Residue replacements in a minibinder against S-adenosylmethionine decarboxylase proenzyme

The target is a bacterial S-adenosylmethionine decarboxylase proenzyme.

Target sequence: MTKALGKHLIAELWVREPHLLNDLELVRDTLLAASKCGGFTVLDLSSHTFSPHGVTAVVLLSESHMSIHTWPEHGYAAVDIFTCGGSPRKALEEIERRLDVDRMEVRELDRGLLGQAPARPPHSDRDRRVDLSRAV

Starting binder sequence: GMEELKEKAVEVLREILRKAREEGSESPEHLEGEKRLEELIEEVKREEDPEKLLKLLREGIRIIDNILPEDKESVDALLELIKQVRRASQ

Predicted complex (target, then binder):
């Protein structure tokens, strides 16, 4: 089996109460609690509030990082969790609880697939350009 | 109303304090958390500003995170109260 070096969760969050997303202290506390739930080791947390609204926070982890960007005016947050260990799903579940998320869409990506290179397409045209005016 | 929500909050905070005392830790951080929970209960009883009440409830969650990190039930109870206070205060 090909083993990935890490897993990247990319989450779209819509919250029931948009003003939660403008609360810097809540957002910071949420990421720290999520780190504990995910089994991560926190190295640093940087955060910033924007005018008139919005929070960005980034947690540096021994296992890589987590980040959140909020748009309170849309009731929306973008969350990234990239880790080489622990349980990013448990971390994301804690974020969901703390922010009272209404709807969440998650994509999972394996990163660092080093054991086997994917097969190259036989139609690779790296040494020629395709004329699209005829193809379509 | 708000008085009913404050009474529920005190009940939840007292339960958290009971759990913390049952842990029996003598670490300075744990004992400081217990002391702060006692103070927090009294502050909640007399707080009339919904925004300040919300800050007190969030402080309760921070204490749980520090001294009862596996107590998700208590975190959920405080998060639910925060939701109810916000809705009641609009």
């Amino acid at each position: 089996m090909t083993k990935a070096l890490g897993k990247h969760l990319i989450a779209e969050l819509w919250v029931r109460e948009p003003h939660l997303l403008n609360d810097l202290e809540l957002v910071r506390d949420t990421l720290l609690a999520a780190s504990k739930c995910g089994g991560f080791t926190v190295l640093d947390l940087s955060s910033h509030t924007f005018s008139p609204h919005g929070v960005t926070a980034v947690v540096l982890l021994s296992e890589s990082h987590m980040s959140i960007h909020t748009w309170p005016e849309h009731g929306y947050a973008a969350v990234d969790i990239f880790t080489c260990g622990g349980s990013p799903r448990k971390a994301l579940e804690e974020i969901e609880r703390r922010l009272d998320v209404d709807r969440m869409e998650v994509r999972e990506l394996d990163r660092g697939l080093l054991g086997q290179a994917p097969a190259r397409p036989p139609h690779s045209d790296r040494d020629r350009r395709v004329d699209l005016s005829r193809a379509v | 109303g708000m008085e009913e929500l404050k009474e529920k909050a005190v009940e939840v905070l007292r339960e958290i304090l009971r759990k913390a005392r049952e842990e029996g830790s003598e670490s300075p951080e744990h004992l400081e958390g217990e002391k702060r929970l006692e103070e927090l209960i009294e502050e909640v009883k007399r707080e009339e500003d919904p925004e300040k009440l919300l800050k007190l409830l969030r402080e309760g969650i921070r204490i749980i995170d520090n001294i009862l990190p596996e107590d998700k039930e208590s975190v959920d109870a405080l998060l639910e109260l925060i939701k109810q206070v916000r809705r009641a205060s609009q």

All structures and binding changes here come from a computational model judging predicted interfaces, and none is measured.

The first mutant is R58A+L79Y, made from the starting binder, our initial reference. Binder R58, on helix 3, forms a salt bridge with target D23, while L79, on helix 4, rests against target R98. Predicted binding is greatly reduced. The model finds no reliable bound arrangement, and the effect of removing a charge cannot be separated from that of adding a bulky ring.

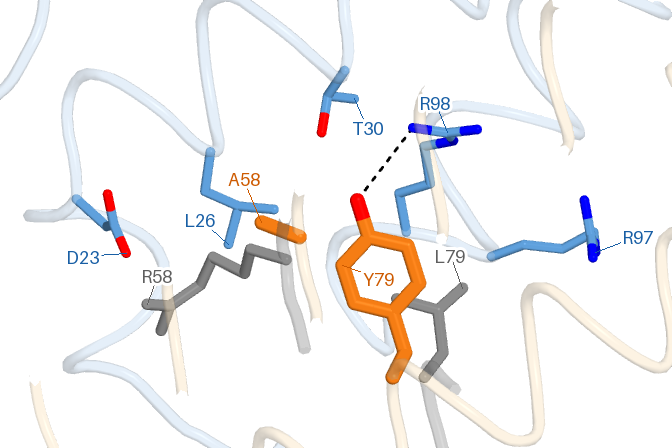
R58A+L79Y near target D23, L26, T30, R97 and R98, with old side chains gray, new ones orange and target residues blue. In every panel, a dashed line is a polar contact in that particular model; the description keeps to bonds found in a majority of the models.

R58N changes only the arginine that pairs with target D23. Predicted affinity decreases. The binder shifts, so that N58 lies against target T41 and V42 and hydrogen bonds to the V42 backbone, while binder N66 gains a hydrogen bond to target K36. The short, neutral amide seems unable to hold helix 3 in its original place.

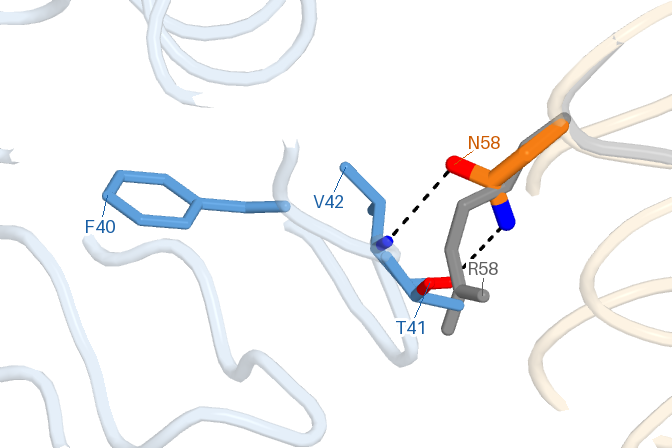
R58N near target F40, T41 and V42, with the old binder laid onto the new pose.

L79K puts lysine in place of the leucine that touches target R98. This is predicted to diminish binding sharply, and the binder's placement becomes uncertain. A likely reason is that a nonpolar contact gives way to a positive charge beside an already positive arginine.

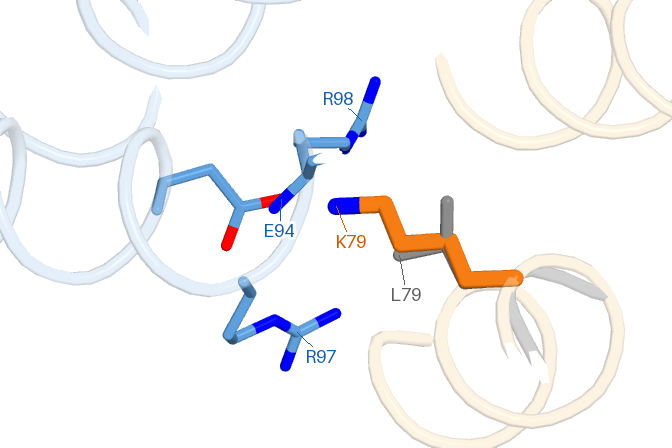
L79K laid onto the reference pose, near target E94, R97 and R98.

L79I exchanges the same leucine, against target R98, for its isomer. Predicted binding is improved, and this mutant becomes the reference. I79 only grazes target L26 and R98, while binder R62 now presses against its salt-bridge partner, target D29. Isoleucine stays nonpolar but branches closer to the backbone, which may let the helices settle better, although its own light contacts hardly explain the gain.

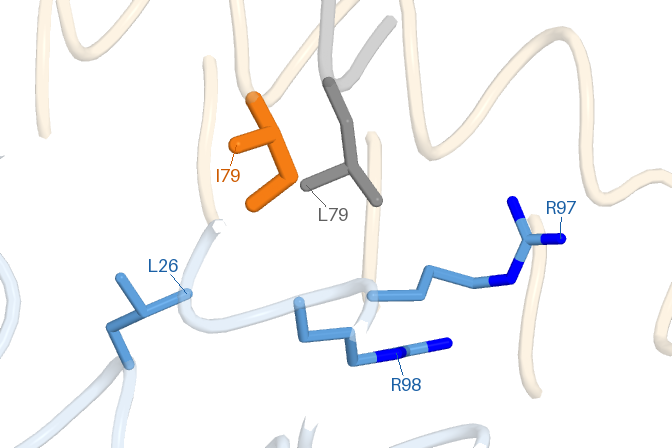
L79I with target L26, R97 and R98.

K72R alters a helix 4 lysine that pairs with target E94 and lies along target R97. Predicted affinity is lower. R72 keeps both contacts, but its charge sits close to that of R97, and binder D65 loses a backbone hydrogen bond with target K36. Repulsion involving the larger charged group probably contributes, so conserving charge does not make a replacement harmless.

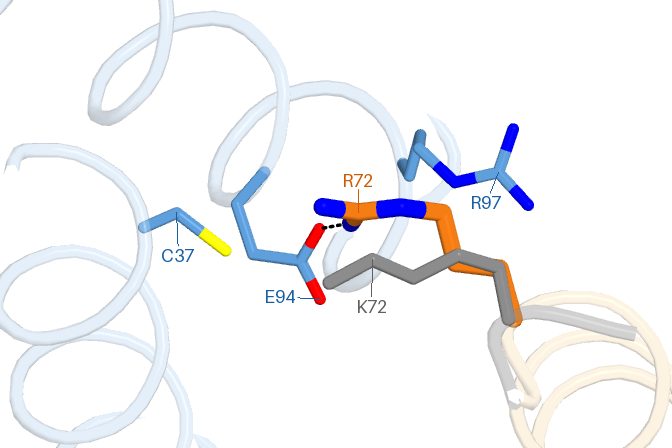
K72R with target C37, E94 and R97.

L57F enlarges a helix 3 residue that has no consistent contact with the target. Predicted binding is essentially unchanged, and the reference keeps leucine. F57 makes no lasting contact either. Elsewhere, binder I79 settles onto target R98, while binder V75 and K83 lose their packing against target R98 and D100, respectively, changes that may roughly cancel.

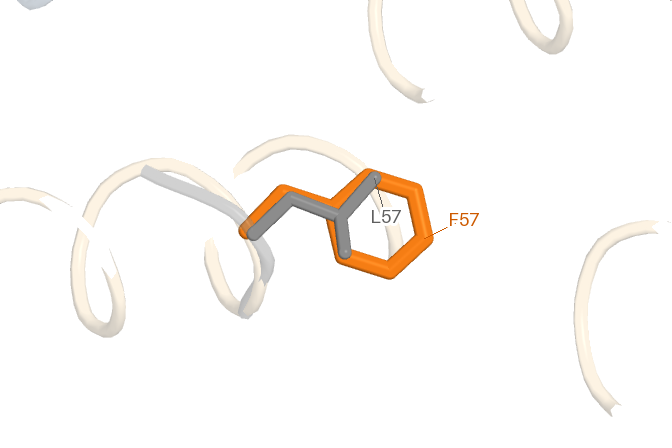
L57F, with no target residue close enough to be drawn.

R86P replaces a helix 4 arginine that leans on target H19. Predicted binding is reduced. P86 has no steady partner, and neighboring binder R87 loses its salt bridge to target E17. Proline has little reach and lacks the backbone hydrogen that a helix uses for bonding, so it may also disturb this end of helix 4.

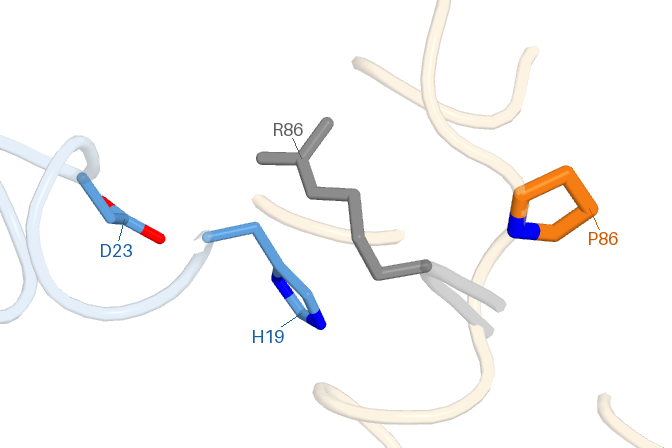
R86P with target H19 and D23.

In I61Q+K72A, the helix 3 isoleucine being replaced just brushes target R98, and the lysine contacts target E94 and R97. Predicted affinity decreases steeply, leaving no dependable complex to inspect. Losing the salt bridge to E94 could matter, as could making position 61 polar, but neither replacement is tested alone.

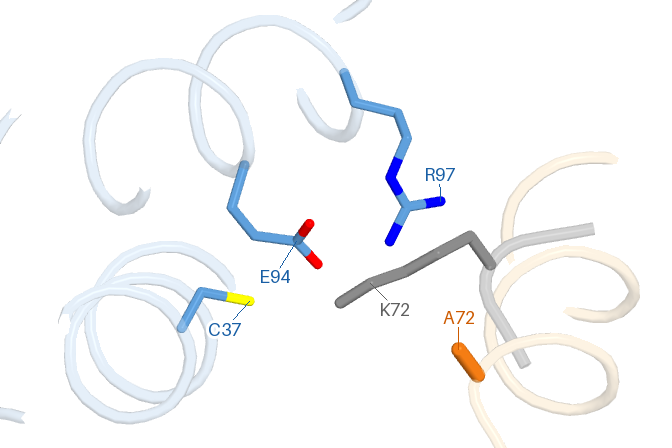
The K72A replacement with target C37, E94 and R97.

K83Y changes a helix 4 lysine that lies against target E17, L20 and D100 and forms a salt bridge with the last. Predicted affinity is far lower, and the model cannot place the binder with confidence. Lysine offers a slender hydrocarbon stem with a charged tip, and a broad, neutral ring probably cannot stand in for that combination.

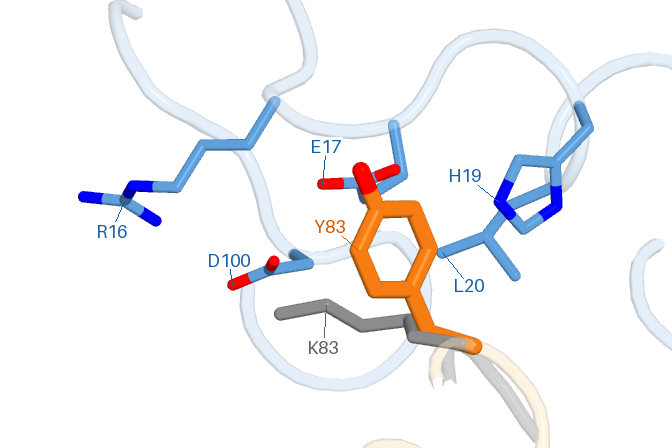
K83Y laid onto the reference pose, near target R16, E17, H19, L20 and D100.

R58L replaces an arginine that, in the current reference, touches target D23, E25 and L26 and pairs with both acids. Predicted binding is strongly reduced, with no clear docking position. Leucine might suit target L26, but it offers the carboxylates neither charge nor hydrogen bonds, which suggests that this site needs a polar group.

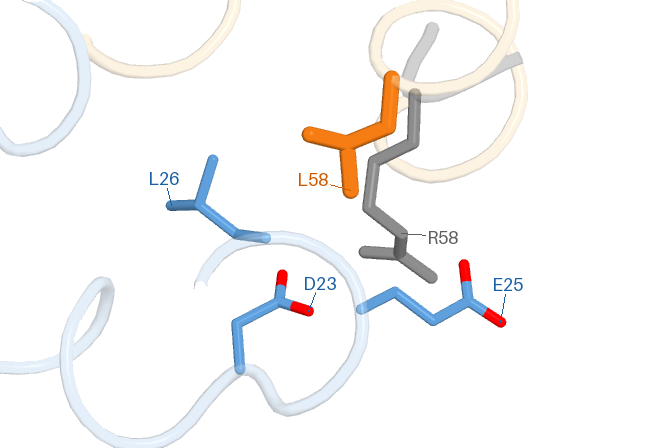
R58L with target D23, E25 and L26.

L57F+R58H changes both the leucine with no regular target partner and the arginine bridging target D23 and E25. The pair is predicted to boost binding, and both replacements join L79I in the reference. H58 hydrogen bonds to target D23 and nestles against E25 and L26, while F57 still makes no steady contact. Binder I79 gains packing against target R98, and binder K83 loses packing against target D100 but keeps the salt bridge. Since L57F alone makes little difference, histidine probably supplies the gain by combining a compact ring with a polar nitrogen, though it may depend on F57.

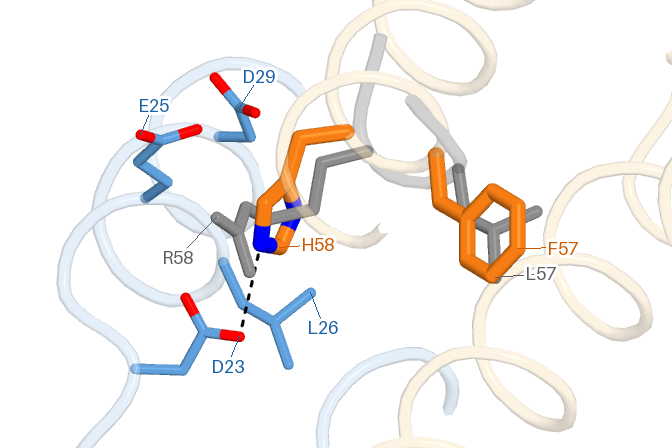
L57F+R58H with target D23, E25, L26 and D29.

D76H+R86G replaces helix 4 residues that form salt bridges, D76 with target R97 and R86, in this reference, with target D23. Predicted affinity decreases greatly. No trustworthy arrangement emerges. The lost charge pairs and glycine's tendency to loosen helices are plausible causes that this mutant cannot tell apart.

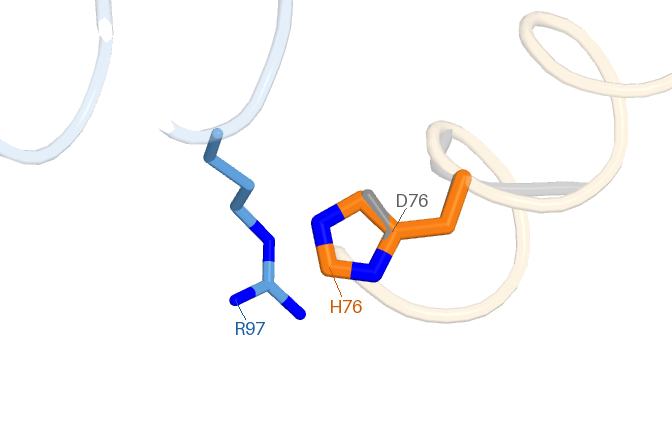
The D76H replacement laid onto the reference pose, beside target R97.

I79E introduces an acid where isoleucine rests on target L26 and R98. Predicted binding is severely reduced, and the binder has no well-defined position. One might expect glutamate to pair with the arginine, but lysine also fares badly here, so the site appears to favor nonpolar contact over a charge of either sign.

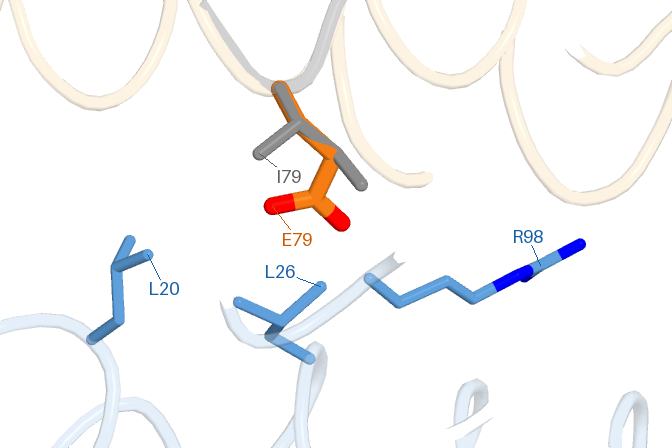
I79E laid onto the reference pose, near target L20, L26 and R98.

K83V+R86D alters the lysine that touches target E17 and L20 and pairs with D100, along with the arginine paired with target D23. Predicted affinity is much lower, and the modelled complex is unreliable. Valine cannot form a salt bridge, and aspartate may repel target D23. Either or both could be responsible.

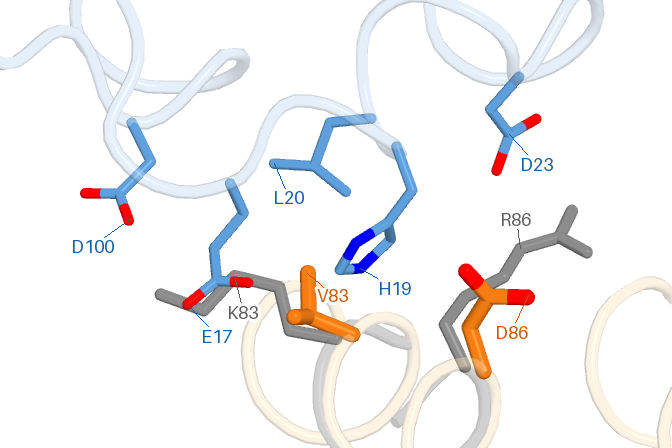
K83V+R86D laid onto the reference pose, near target E17, H19, L20, D23 and D100.

R86Y puts tyrosine in place of the arginine paired with target D23. Predicted affinity increases, and the replacement is carried into the reference. Y86 lies against target H19, L20 and D23 and hydrogen bonds to D23, although binder I79 loses touch with target L26. The ring probably gains by covering more of this patch while still giving the acid a polar partner.

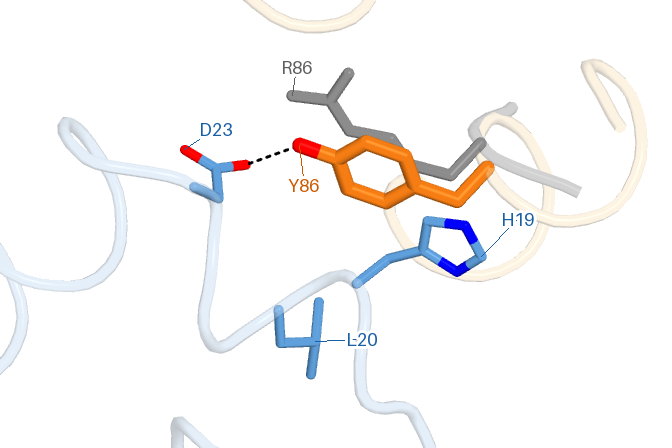
R86Y with target H19, L20 and D23.

I79D places a short acidic side chain where isoleucine meets target R98. It is predicted to diminish binding drastically, and no convincing pose results. As with glutamate and lysine, the likely cost is drawing a charged group out of water into a site suited to hydrocarbon.

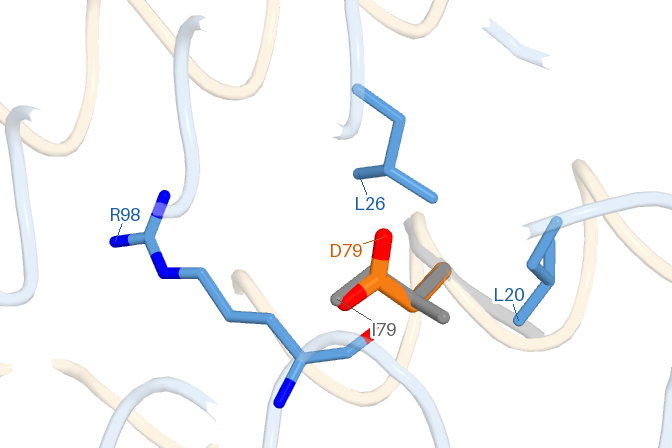
I79D laid onto the reference pose, near target L20, L26 and R98.

H58F swaps rings at the position that hydrogen bonds to target D23 and touches E25 and L26. Predicted binding is greatly reduced, with the binder's location left uncertain. Phenylalanine is larger and cannot make that hydrogen bond, which supports the inference from leucine that nonpolar packing is not enough here.

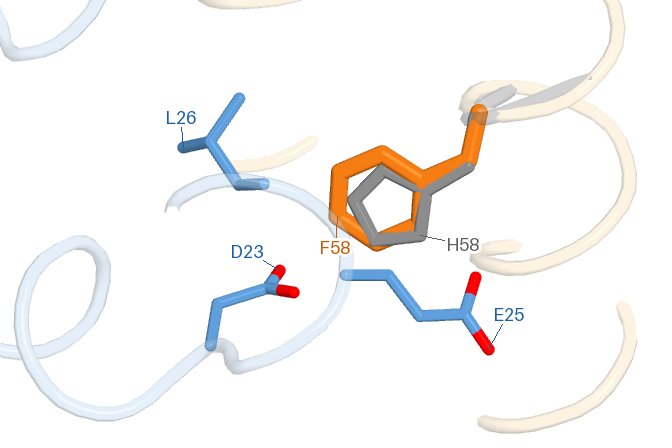
H58F laid onto the reference pose, near target D23, E25 and L26.

H58F+D76E again replaces the histidine bonded to target D23, and also lengthens the acid paired with target R97. Predicted affinity is far lower. There is no reliable structure to examine, and because H58F alone causes a large predicted loss, this mutant says little about glutamate at position 76.

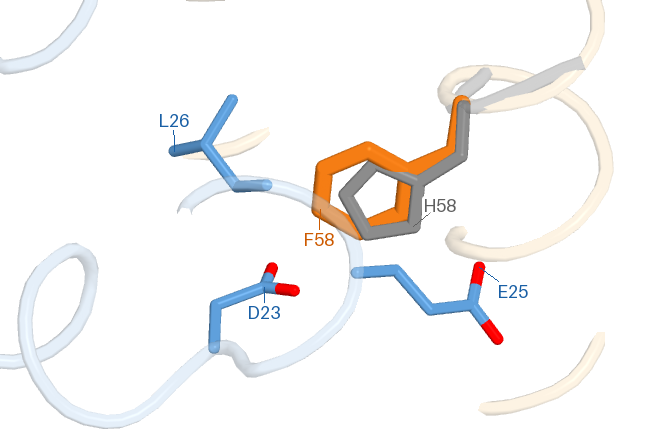
H58F from the double mutant laid onto the reference pose, near target D23, E25 and L26.

Y86Q replaces the tyrosine that covers target H19, L20 and D23 and hydrogen bonds to the last. Predicted affinity decreases, so the reference keeps tyrosine. Q86 retains the hydrogen bond and the H19 contact but no longer packs against L20 or D23, while binder I79 regains target L26. The ring's broader contact therefore seems to matter beyond the hydrogen bond itself.

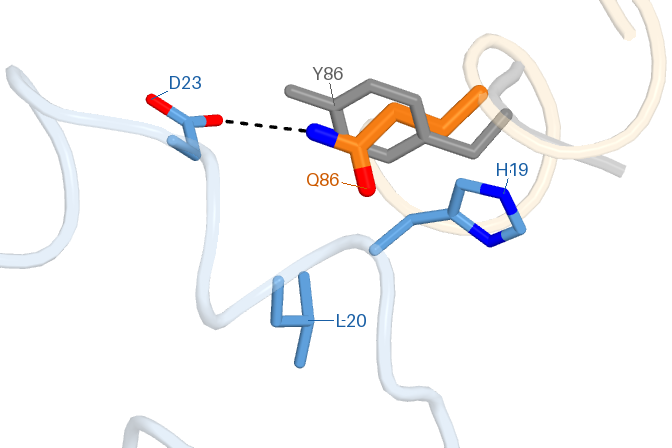
Y86Q with target H19, L20 and D23.

The best design overall is L57F+R58H+L79I+R86Y. Its interface is modelled with confidence, and its predicted binding is greatly improved over the start.

Final binder sequence: GMEELKEKAVEVLREILRKAREEGSESPEHLEGEKRLEELIEEVKREEDPEKLLKLFHEGIRIIDNILPEDKESVDALIELIKQVYRASQ

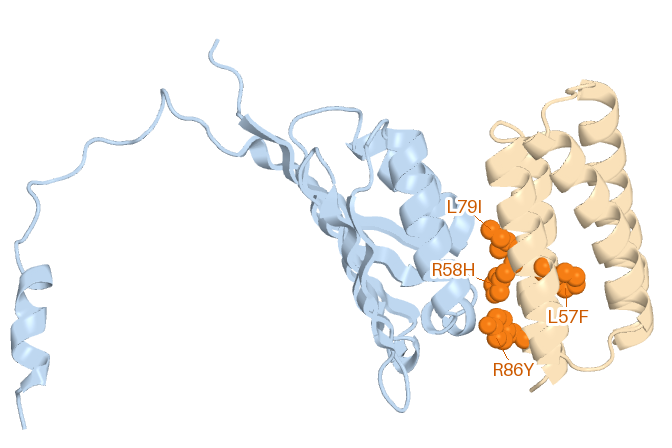
The whole final complex, with the target pale blue, the binder pale orange and side chains that differ from the start as orange spheres.

The predictions favor a binder whose helices 3 and 4 match the target's charges and add close packing at a few sites. At binder position 58, they favor a side chain that can bond to target D23 while lying against E25 and L26. Histidine, tested alongside F57, does best, and arginine is workable. Position 79 suits a nonpolar, aliphatic residue against target R98, preferably isoleucine. Position 86 suits tyrosine, which covers target H19 and L20 and hydrogen bonds to D23. Lysine is preferred at 72, facing target E94, and at 83, facing target D100.

Other modelled contacts are not tested individually. Binder R62 pairs with target E25 and D29, binder D65 and D76 with target R98 and R97, respectively, and binder R87 with target E17. Binder V75 touches target R98, and binder Q90 hydrogen bonds to target H19.

In the binder, the predictions argue against a charge of either sign at 79, purely nonpolar residues or asparagine at 58, arginine at 72, tyrosine at 83, and proline or glutamine at 86. They favor giving up a salt bridge only in the cases where the new side chain both hydrogen bonds to the same partner and packs well around it.